The target is a DUF2833 domain-containing protein from Nitrobacteraceae. The site considered here is a patch of its β-strands and the loops beside them, faced by a helical minibinder of 66 residues. All structures and binding changes below are computed predictions, not laboratory measurements.

Target sequence: MRGYVQRATVEDVTYIANHLRQADRDECDAMTGAPPELILPQSVGAGRDVWTFHRGDGLPAGVFGVDPTPLPEVGIVWMVSTDEITKHKFEFLTRCRPYVEALNDKYPIITNMVDARNTLHHRWLKWLGFSFLRRIEQWGARSVPFYEFARMKQTCA

Starting binder: MSELIKIFYEYLAENYDFDEEEEEILEEVLEKLPDFPSSEEDAIEYFMQNSQQIVHLVRLLKRVRQ

Structure prediction before any mutation:
């Protein structure tokens, strides 16, 4: 059964937000102090770079995207998922890699913070080619440890 | 550099502890800012909303260029 990626809809993102894996829910709370059910659907819209990954039967399992910053060369990447994503990790990561590369074409530096407790995402970020730059002991609304990570666009010859 | 961008530079340099490399990166960054406000009232709001992120991004650029 082959999963697929499509442009995010409010319905699919709302489903994912209400079924977040615990580590992603904990990270959202640590970062924002706000319920993901209120925050995540606001990321969807025309012109937004946000996509959902679906199981082959259509069930949404993860959402990811990028937000701009004041620096046009830097984008803030993010991703959250349901527990179903762990059953489809190889397929998810291979489907996402071209999107990560395309985001790096648009933003020479893509970066964010990941909760030190969200160890699944640490492994996935490394597999997708992100480097971990430093650990920050007090980050986000809850002042807890996060890692800073980034992916640089490869210089073309 | 516009007069408002120069004021923003001075504000950042007074409120954050930059080394020489970070100052060079900050000047580069400020020259590239899109949609920088043209009125003093909007510029004050921009300073308040964006200073911490811009400082973070300057330091990120230093880290990734190593």
């Amino acid at each position: 059964m082959r999963g697929y990626v499509q442009r995010a809809t409010v319905e699919d993102v709302t489903y994912i937000a209400n079924h977040l894996r615990q580590a992603d829910r904990d990270e959202c709370d640590a970062m924002t102090g706000a319920p993901p059910e209120l925050i995540l659907p606001q990321s969807v819209g025309a012109g937004r770079d946000v996509w959902t990954f679906h199981r082959g039967d259509g069930l949404p399992a993860g959402v990811f995207g990028v937000d701009p910053t004041p620096l046009p060369e830097v984008g803030i990447v993010w991703m959250v998922s349901t527990d179903e994503i762990t059953k489809h990790k190889f397929e998810f990561l291979t489907r996402c890699r071209p999107y990560v590369e395309a985001l790096n074409d648009k933003y020479p530096i893509i970066t964010n913070m990941v909760d030190a407790r969200n160890t699944l995402h640490h492994r996935w970020l490394k597999w997708l080619g992100f480097s971990f730059l430093r650990r920050i002991e007090q980050w986000g609304a809850r002042s807890v440890p996060f890692y800073e990570f980034a992916r640089m666009k490869q210089t073309c010859a | 550099m516009s007069e408002l961008i120069k004021i923003f530079y001075e504000y950042l340099a007074e409120n954050y502890d930059f080394d020489e490399e970070e100052e060079e990166i900050l000047e580069e960054v400020l020259e590239k800012l899109p949609d920088f406000p043209s009125s003093e009232e909007d510029a004050i709001e921009y300073f308040m909303q964006n200073s911490q992120q811009i400082v973070h991004l300057v330091r990120l650029l230093k880290r990734v260029r190593q």

At the start, the binder's second helix lies against the target loop bearing P70 and L71, while its third helix runs from that loop across strand residues T111, E148 and M152. Substitutions are always in the binder, and every residue numbered above 66 is the target's. Each mutant is built from and compared with the current lead, initially the starting design.

## Mutant 1

Q52->F, I54->F and L61->M alter the third helix, where Q52 has no steady partner, I54 grazes target P70 and L61 rests on L71. The model suggests that they lower affinity. F52 reaches W139 and G140, F54 meets P70 and M61 stays on L71, but Q53 loses P70. These contacts do not readily explain the decline, and the starting design stays.

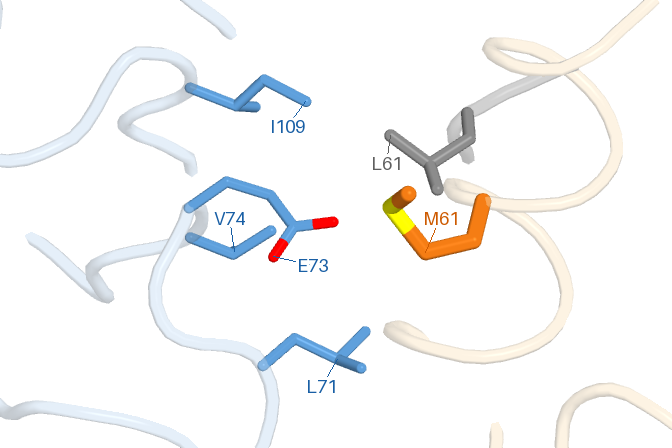
L61->M near target L71, E73, V74 and I109, with the old side chain gray, the new one orange and target residues blue. The close-ups each come from a single predicted structure, whose polar contacts are dashed; the text follows the consensus of the predictions, so the two can differ.

## Mutant 2

K32->I, L33->K, L57->T and L60->R come together. K32 skims target P72 and E73, L33 touches P70, L57 covers L71 and V74, and L60 sits on T111. This mutant is expected to bind far more poorly than the current lead and is discarded. No reliable pose emerges, perhaps because charged or polar groups replace leucines suited to burial.

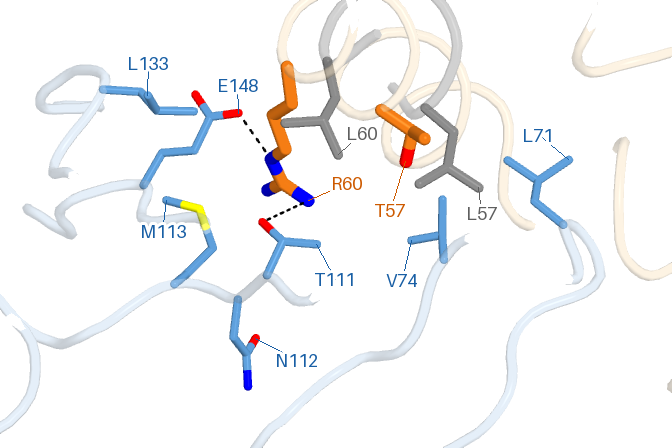
L60->R and L57->T with target L71, V74, T111 and E148.

## Mutant 3

Of the residues replaced in P34->Q, P37->A, Q52->F and Q53->L, Q53 touches target P70, P34 only brushes it, and the others lack steady contacts. From what the model says, the set likely enhances binding, and it becomes the current lead. The pose shifts: F52 meets W139, L53 meets I76, K32 gains P70, and F36 gains P68 and T69. New nonpolar contacts or the removal of rigid prolines could be responsible.

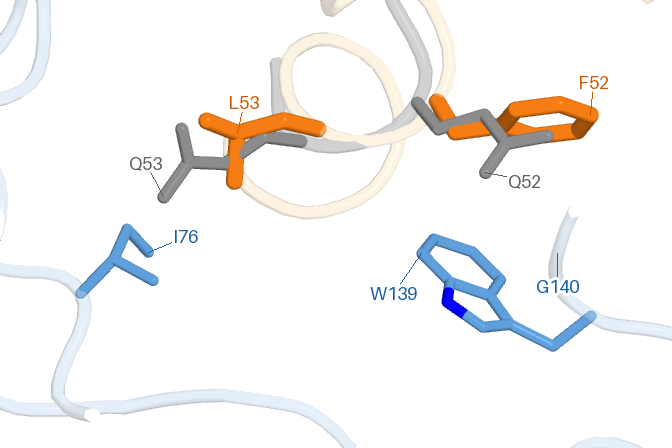
Q53->L and Q52->F with target I76, W139 and G140, the old binder laid onto the new pose.

## Mutant 4

Y46->M, F52->L, L53->W and L61->T replace residues lying on target P70, W139, I76 and L71, respectively. The complex shows greatly impaired predicted binding, so the lead is unchanged. W53 spreads over I76, N112, M113 and W139, but the pose moves, M46 loses P70, and F36 leaves P68 and T69. The bulky tryptophan may gain its contacts at the expense of the loop.

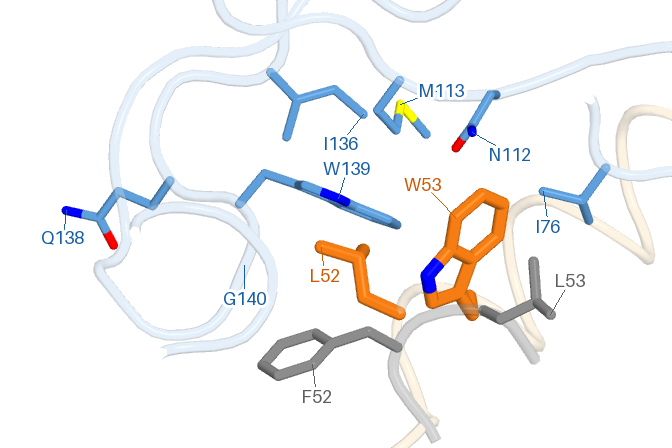
L53->W and F52->L with target I76, N112, M113 and W139.

## Mutant 5

F36->L changes a ring that lies across target P68, T69 and P70. This mutant is predicted to be far looser than the current lead and is dropped. The model cannot place it with confidence. Leucine is also hydrophobic, so the loop seems to need the breadth or flatness of a ring.

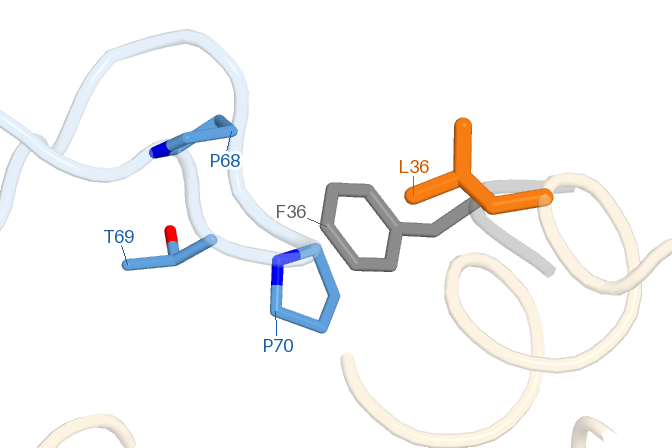
F36->L with target P68, T69 and P70.

## Mutant 6

L61->M now appears alone, at a position touching target L71. The model suggests that it raises affinity, and it is carried forward. M61 keeps L71 and adds I109, although K32 loses L71. The longer, flexible side chain plausibly bridges loop and strand, a reach it lacks in mutant 1.

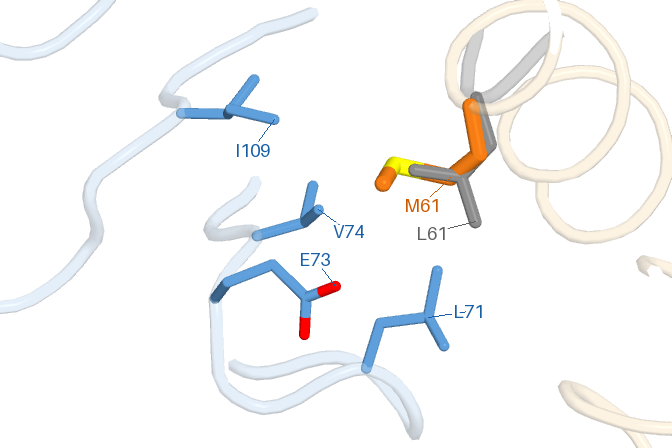
L61->M with target L71, E73, V74 and I109.

## Mutant 7

Next come K32->V, R59->I, M61->Y and R63->V. K32 touches target P70, and M61 spans L71 and I109. Both arginines lie near the like-charged R134, and R63 forms a salt bridge with E148. The mutant is much inferior in predicted binding and is not kept. I59 and V63 find nonpolar contacts and Y61 hydrogen-bonds to E73, but the I109 contact and R63's salt bridge disappear, and F36 leaves P68 and T69. These losses may outweigh any relief of charge repulsion.

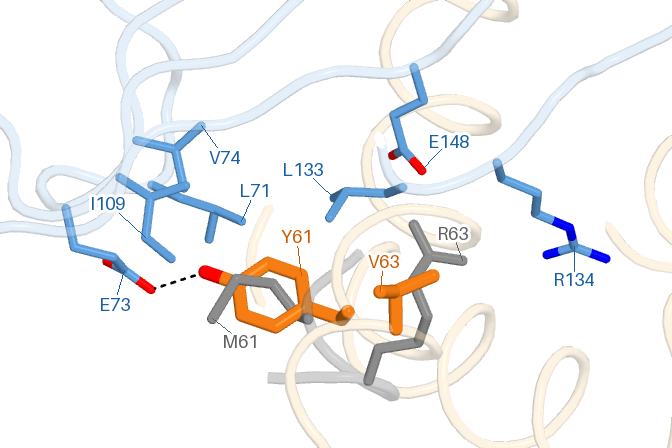
M61->Y and R63->V with target L71, E73, I109, R134 and E148.

## Mutant 8

In V29->I, I54->F and Q66->S, only V29 starts with a steady partner, target L71. According to the model, the substitutions likely enhance binding, and all join the current lead. I29 keeps L71 and F54 just grazes P70. Elsewhere K32 regains L71, V55 meets W139, R63 meets L133, and R59 eases away from R134, suggesting a better overall fit. F52, F54 and M61, unfavorable together in mutant 1, are now all present, so context appears to matter.

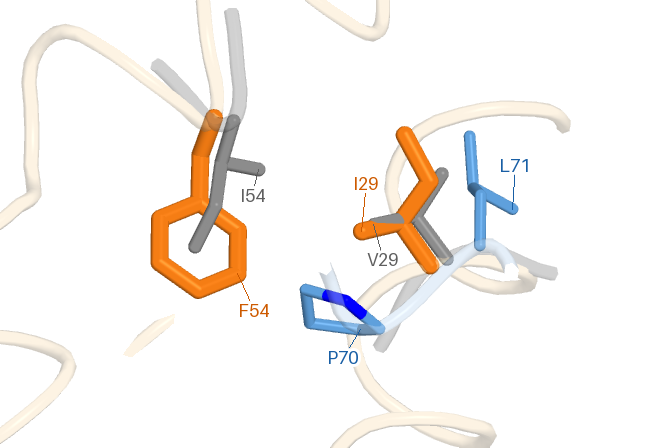
V29->I and I54->F with target P70 and L71.

## Mutant 9

H56->S replaces a histidine that hydrogen-bonds to target T111 and E148 while nestling against N112, M113 and W139. Predicted binding is severely impaired, and H56 is retained. Serine hydrogen-bonds to R134 and E148 but loses the ring's packing, and L57 slips off L71. Hydrogen bonding alone seems insufficient without a side chain that fills the space.

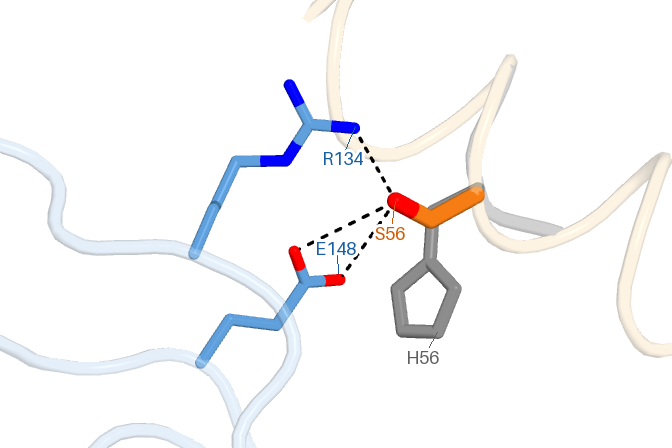
H56->S with target R134 and E148, the old binder laid onto the new pose.

## Mutant 10

I29->A, K32->N, R63->K and V64->A affect both interface helices. I29 touches target L71, K32 touches P70 and L71, R63 lies on L133 near R134, and V64 covers I109 and M152. The result is expected to be much looser than the current lead and is set aside. No dependable pose is found, possibly because the smaller side chains leave hydrophobic surface uncovered.

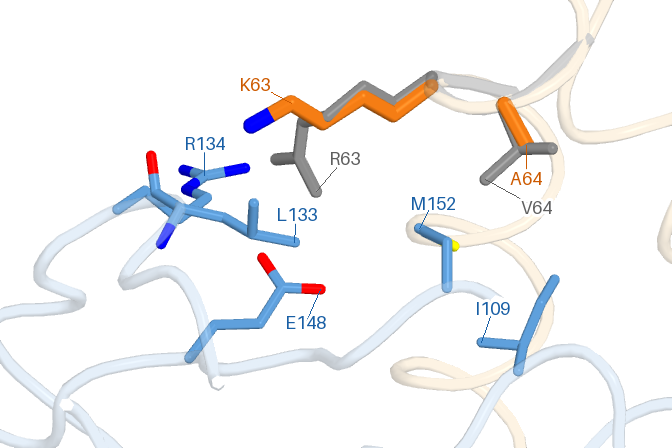
R63->K and V64->A with target I109, L133, R134 and M152, the mutant laid onto the earlier design's pose.

## Mutant 11

F52->M, L57->M and M61->H alter residues that respectively contact target W139 and G140; T69, L71 and V74; and L71 and I109. The model suggests far lower affinity, so the lead stands. M52 loses G140, M57 trades V74 for P70, and H61 gives up its packing for a hydrogen bond to E73. An exposed polar bond may be poor compensation for lost hydrophobic burial.

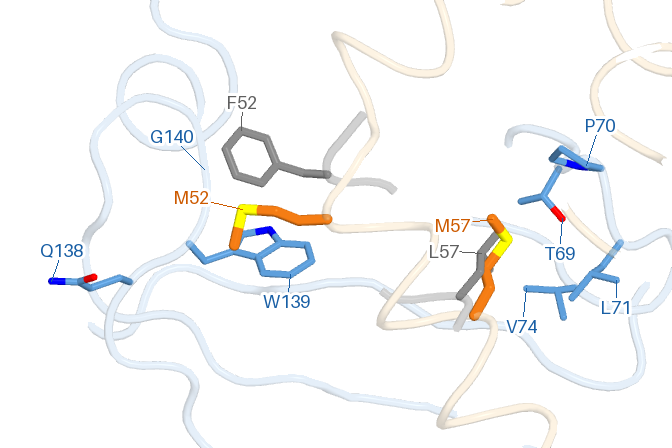
L57->M and F52->M with target T69, P70, L71, V74, W139 and G140.

## Mutant 12

F36->Y adds a hydroxyl to the ring lying on target P68, T69 and P70. The mutant is predicted to bind less well than the current lead and is not adopted. Y36 keeps T69 and P70 but loses P68. The ring may preserve much of the fit while the hydroxyl nudges it out of place.

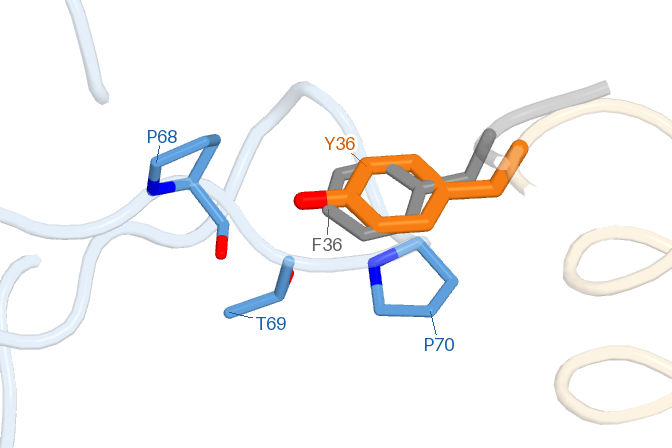
F36->Y with target P68, T69 and P70.

## Mutant 13

F36->R, Y46->W, L53->W and L57->M follow. F36 and Y46 share target P70, L53 touches I76, and L57 covers T69, L71 and V74. From what the model says, binding likely diminishes sharply, and none is kept. With no trustworthy pose, the cause is unclear, though losing F36 is a suspect given the single substitutions there.

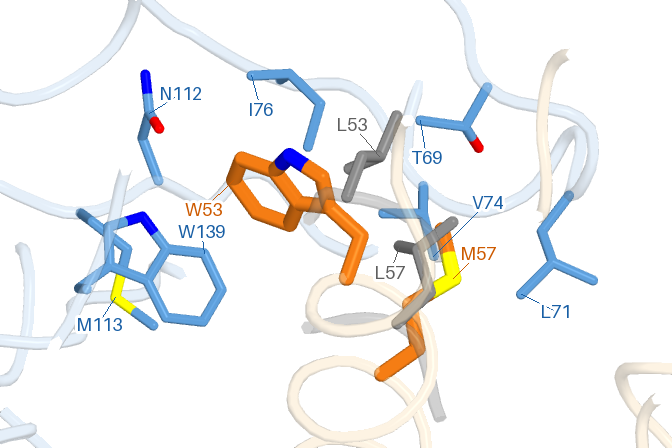
L53->W and L57->M with target T69, L71, V74, I76 and W139.

## Mutant 14

F36->L returns, now in a lead containing I29, F54, M61 and S66, with F36 still spanning target P68 to P70. The modelled complex shows strongly impaired binding, and phenylalanine stays. This time a pose is obtained, in which L36 reaches only P70. That supports the inference that leucine covers too little of the loop.

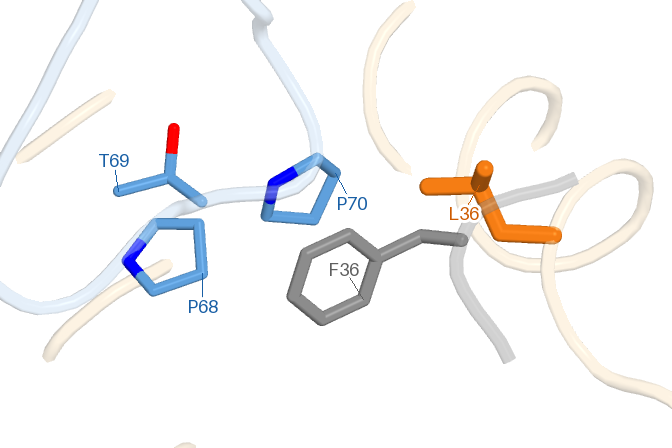
F36->L in the later lead, with target P68, T69 and P70.

## Mutant 15

E3->P, D42->E, F52->L and F54->Y involve two residues without steady contacts, along with F52 on target W139 and G140, and F54 at the edge of P70. The mutant is computed to be looser than the current lead and goes no further. L52 keeps the same partners and Y54 settles on P70, so the contacts offer no clear explanation. Losing the ring at 52 or putting proline in the first helix could contribute.

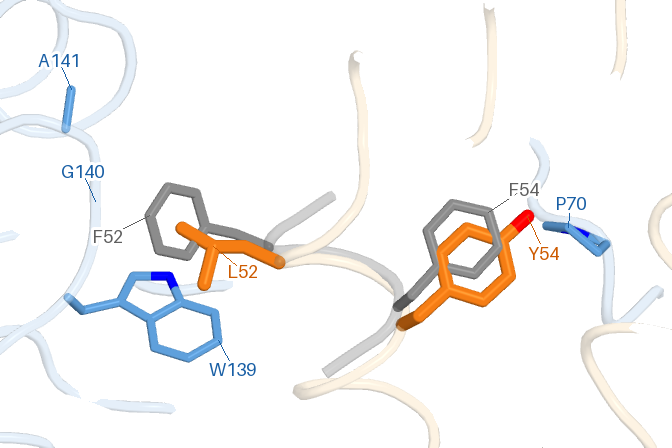
F52->L and F54->Y with target P70, W139, G140 and A141.

## Mutant 16

F36->Y, F52->V, H56->N and L60->N span the interface. F36 lies on target P68 to P70, F52 on W139 and G140, H56 between T111 and E148, and L60 on T111. The model suggests a steep fall in affinity, leaving the lead in place. No convincing pose remains. Smaller residues in the third helix may remove too much packing, on top of the cost of Y36.

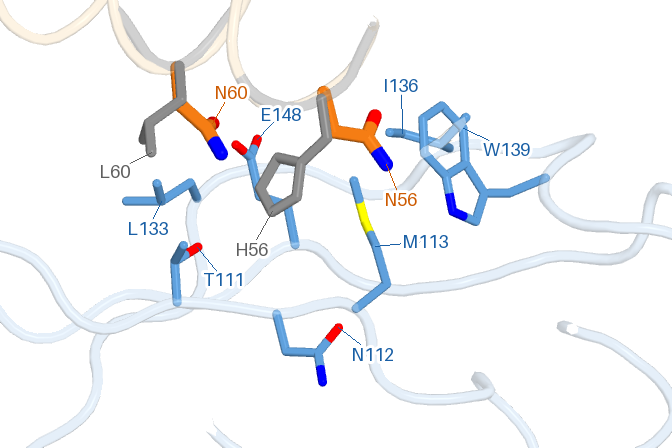
H56->N and L60->N with target T111, M113, W139 and E148, the mutant laid onto the earlier design's pose.

## Mutant 17

L33->M, R59->E and R63->Q replace a leucine on target P70 and two arginines near R134, of which R63 also lies on L133. Predicted binding is far inferior to that of the current lead, which is retained. M33 and Q63 keep the packing partners, and E59 forms a salt bridge with R134. The contacts do not account for the loss, but better charge pairing is evidently no guarantee.

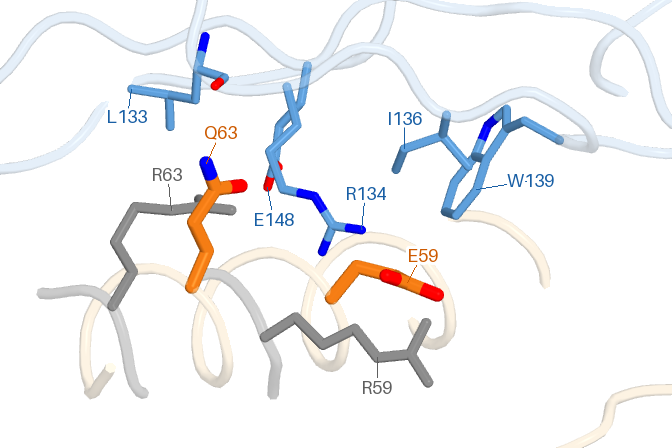
R63->Q and R59->E with target L133, R134 and E148.

## Mutant 18

F36->I, F52->Y and L53->M change the residues on target P68 to P70, on W139 and G140, and on I76. The model indicates that binding likely diminishes greatly, so the mutant is dropped. Y52 adds A141 and a hydrogen bond to the G140 backbone, and M53 adds T69, but I36 holds only P70. The resemblance to L36 points to the missing ring, although it is not isolated here.

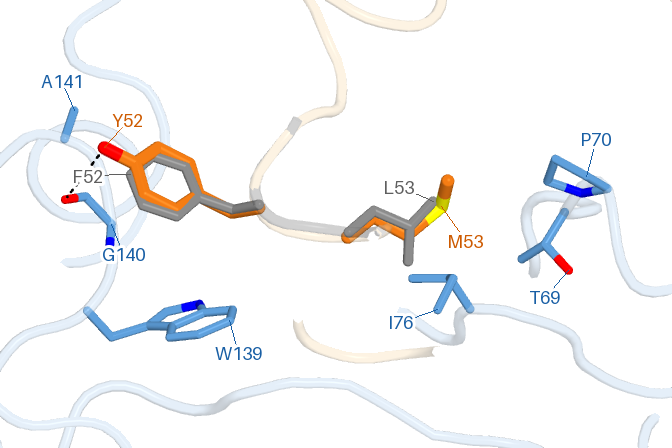
F52->Y and L53->M with target T69, I76, W139, G140 and A141.

## The final design

The best design is mutant 8, which carries V29->I, P34->Q, P37->A, Q52->F, Q53->L, I54->F, L61->M and Q66->S. It is predicted to bind far better than the start, with a confidently modelled interface.

Final binder: MSELIKIFYEYLAENYDFDEEEEEILEEILEKLQDFASSEEDAIEYFMQNSFLFVHLVRLMKRVRS

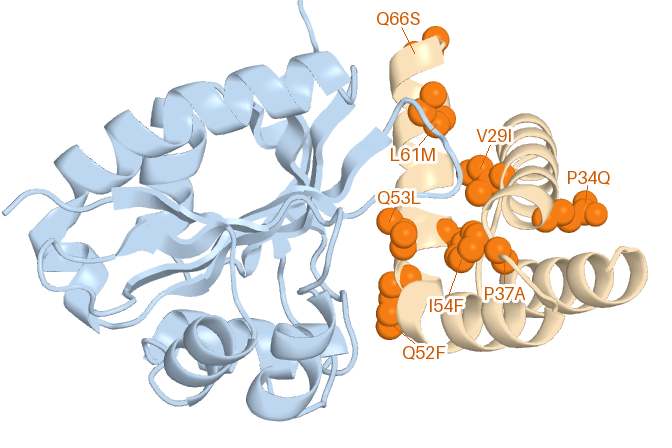
The whole final complex, with the target pale blue, the binder pale orange and side chains that differ from the start as orange spheres.

## What this target wants

The predictions favor a largely hydrophobic face around a central histidine. Single substitutions give the firmest evidence: phenylalanine at binder position 36 to cover target P68 to P70, histidine at 56 to combine packing with hydrogen bonds to T111 and E148, and methionine at 61 to bridge L71 and I109.

The remaining preferences come from grouped substitutions and are less certain. Binder I29, L33, Y46, L57 and the nonpolar stem of K32 surround the target's P70 and L71. F52 and V55 meet W139, L53 meets I76, and L60 and V64 cover strand residues T111, I109 and M152.

The predictions argue against replacing the ring at 36 with an aliphatic side chain or shrinking H56. More tentatively, they disfavor tryptophan at 53 and polar or charged residues in place of the hydrophobic ones. Mutants that remove the arginines near target R134, or add hydrogen bonds to E73, show no predicted gain, so such changes should not be assumed to help.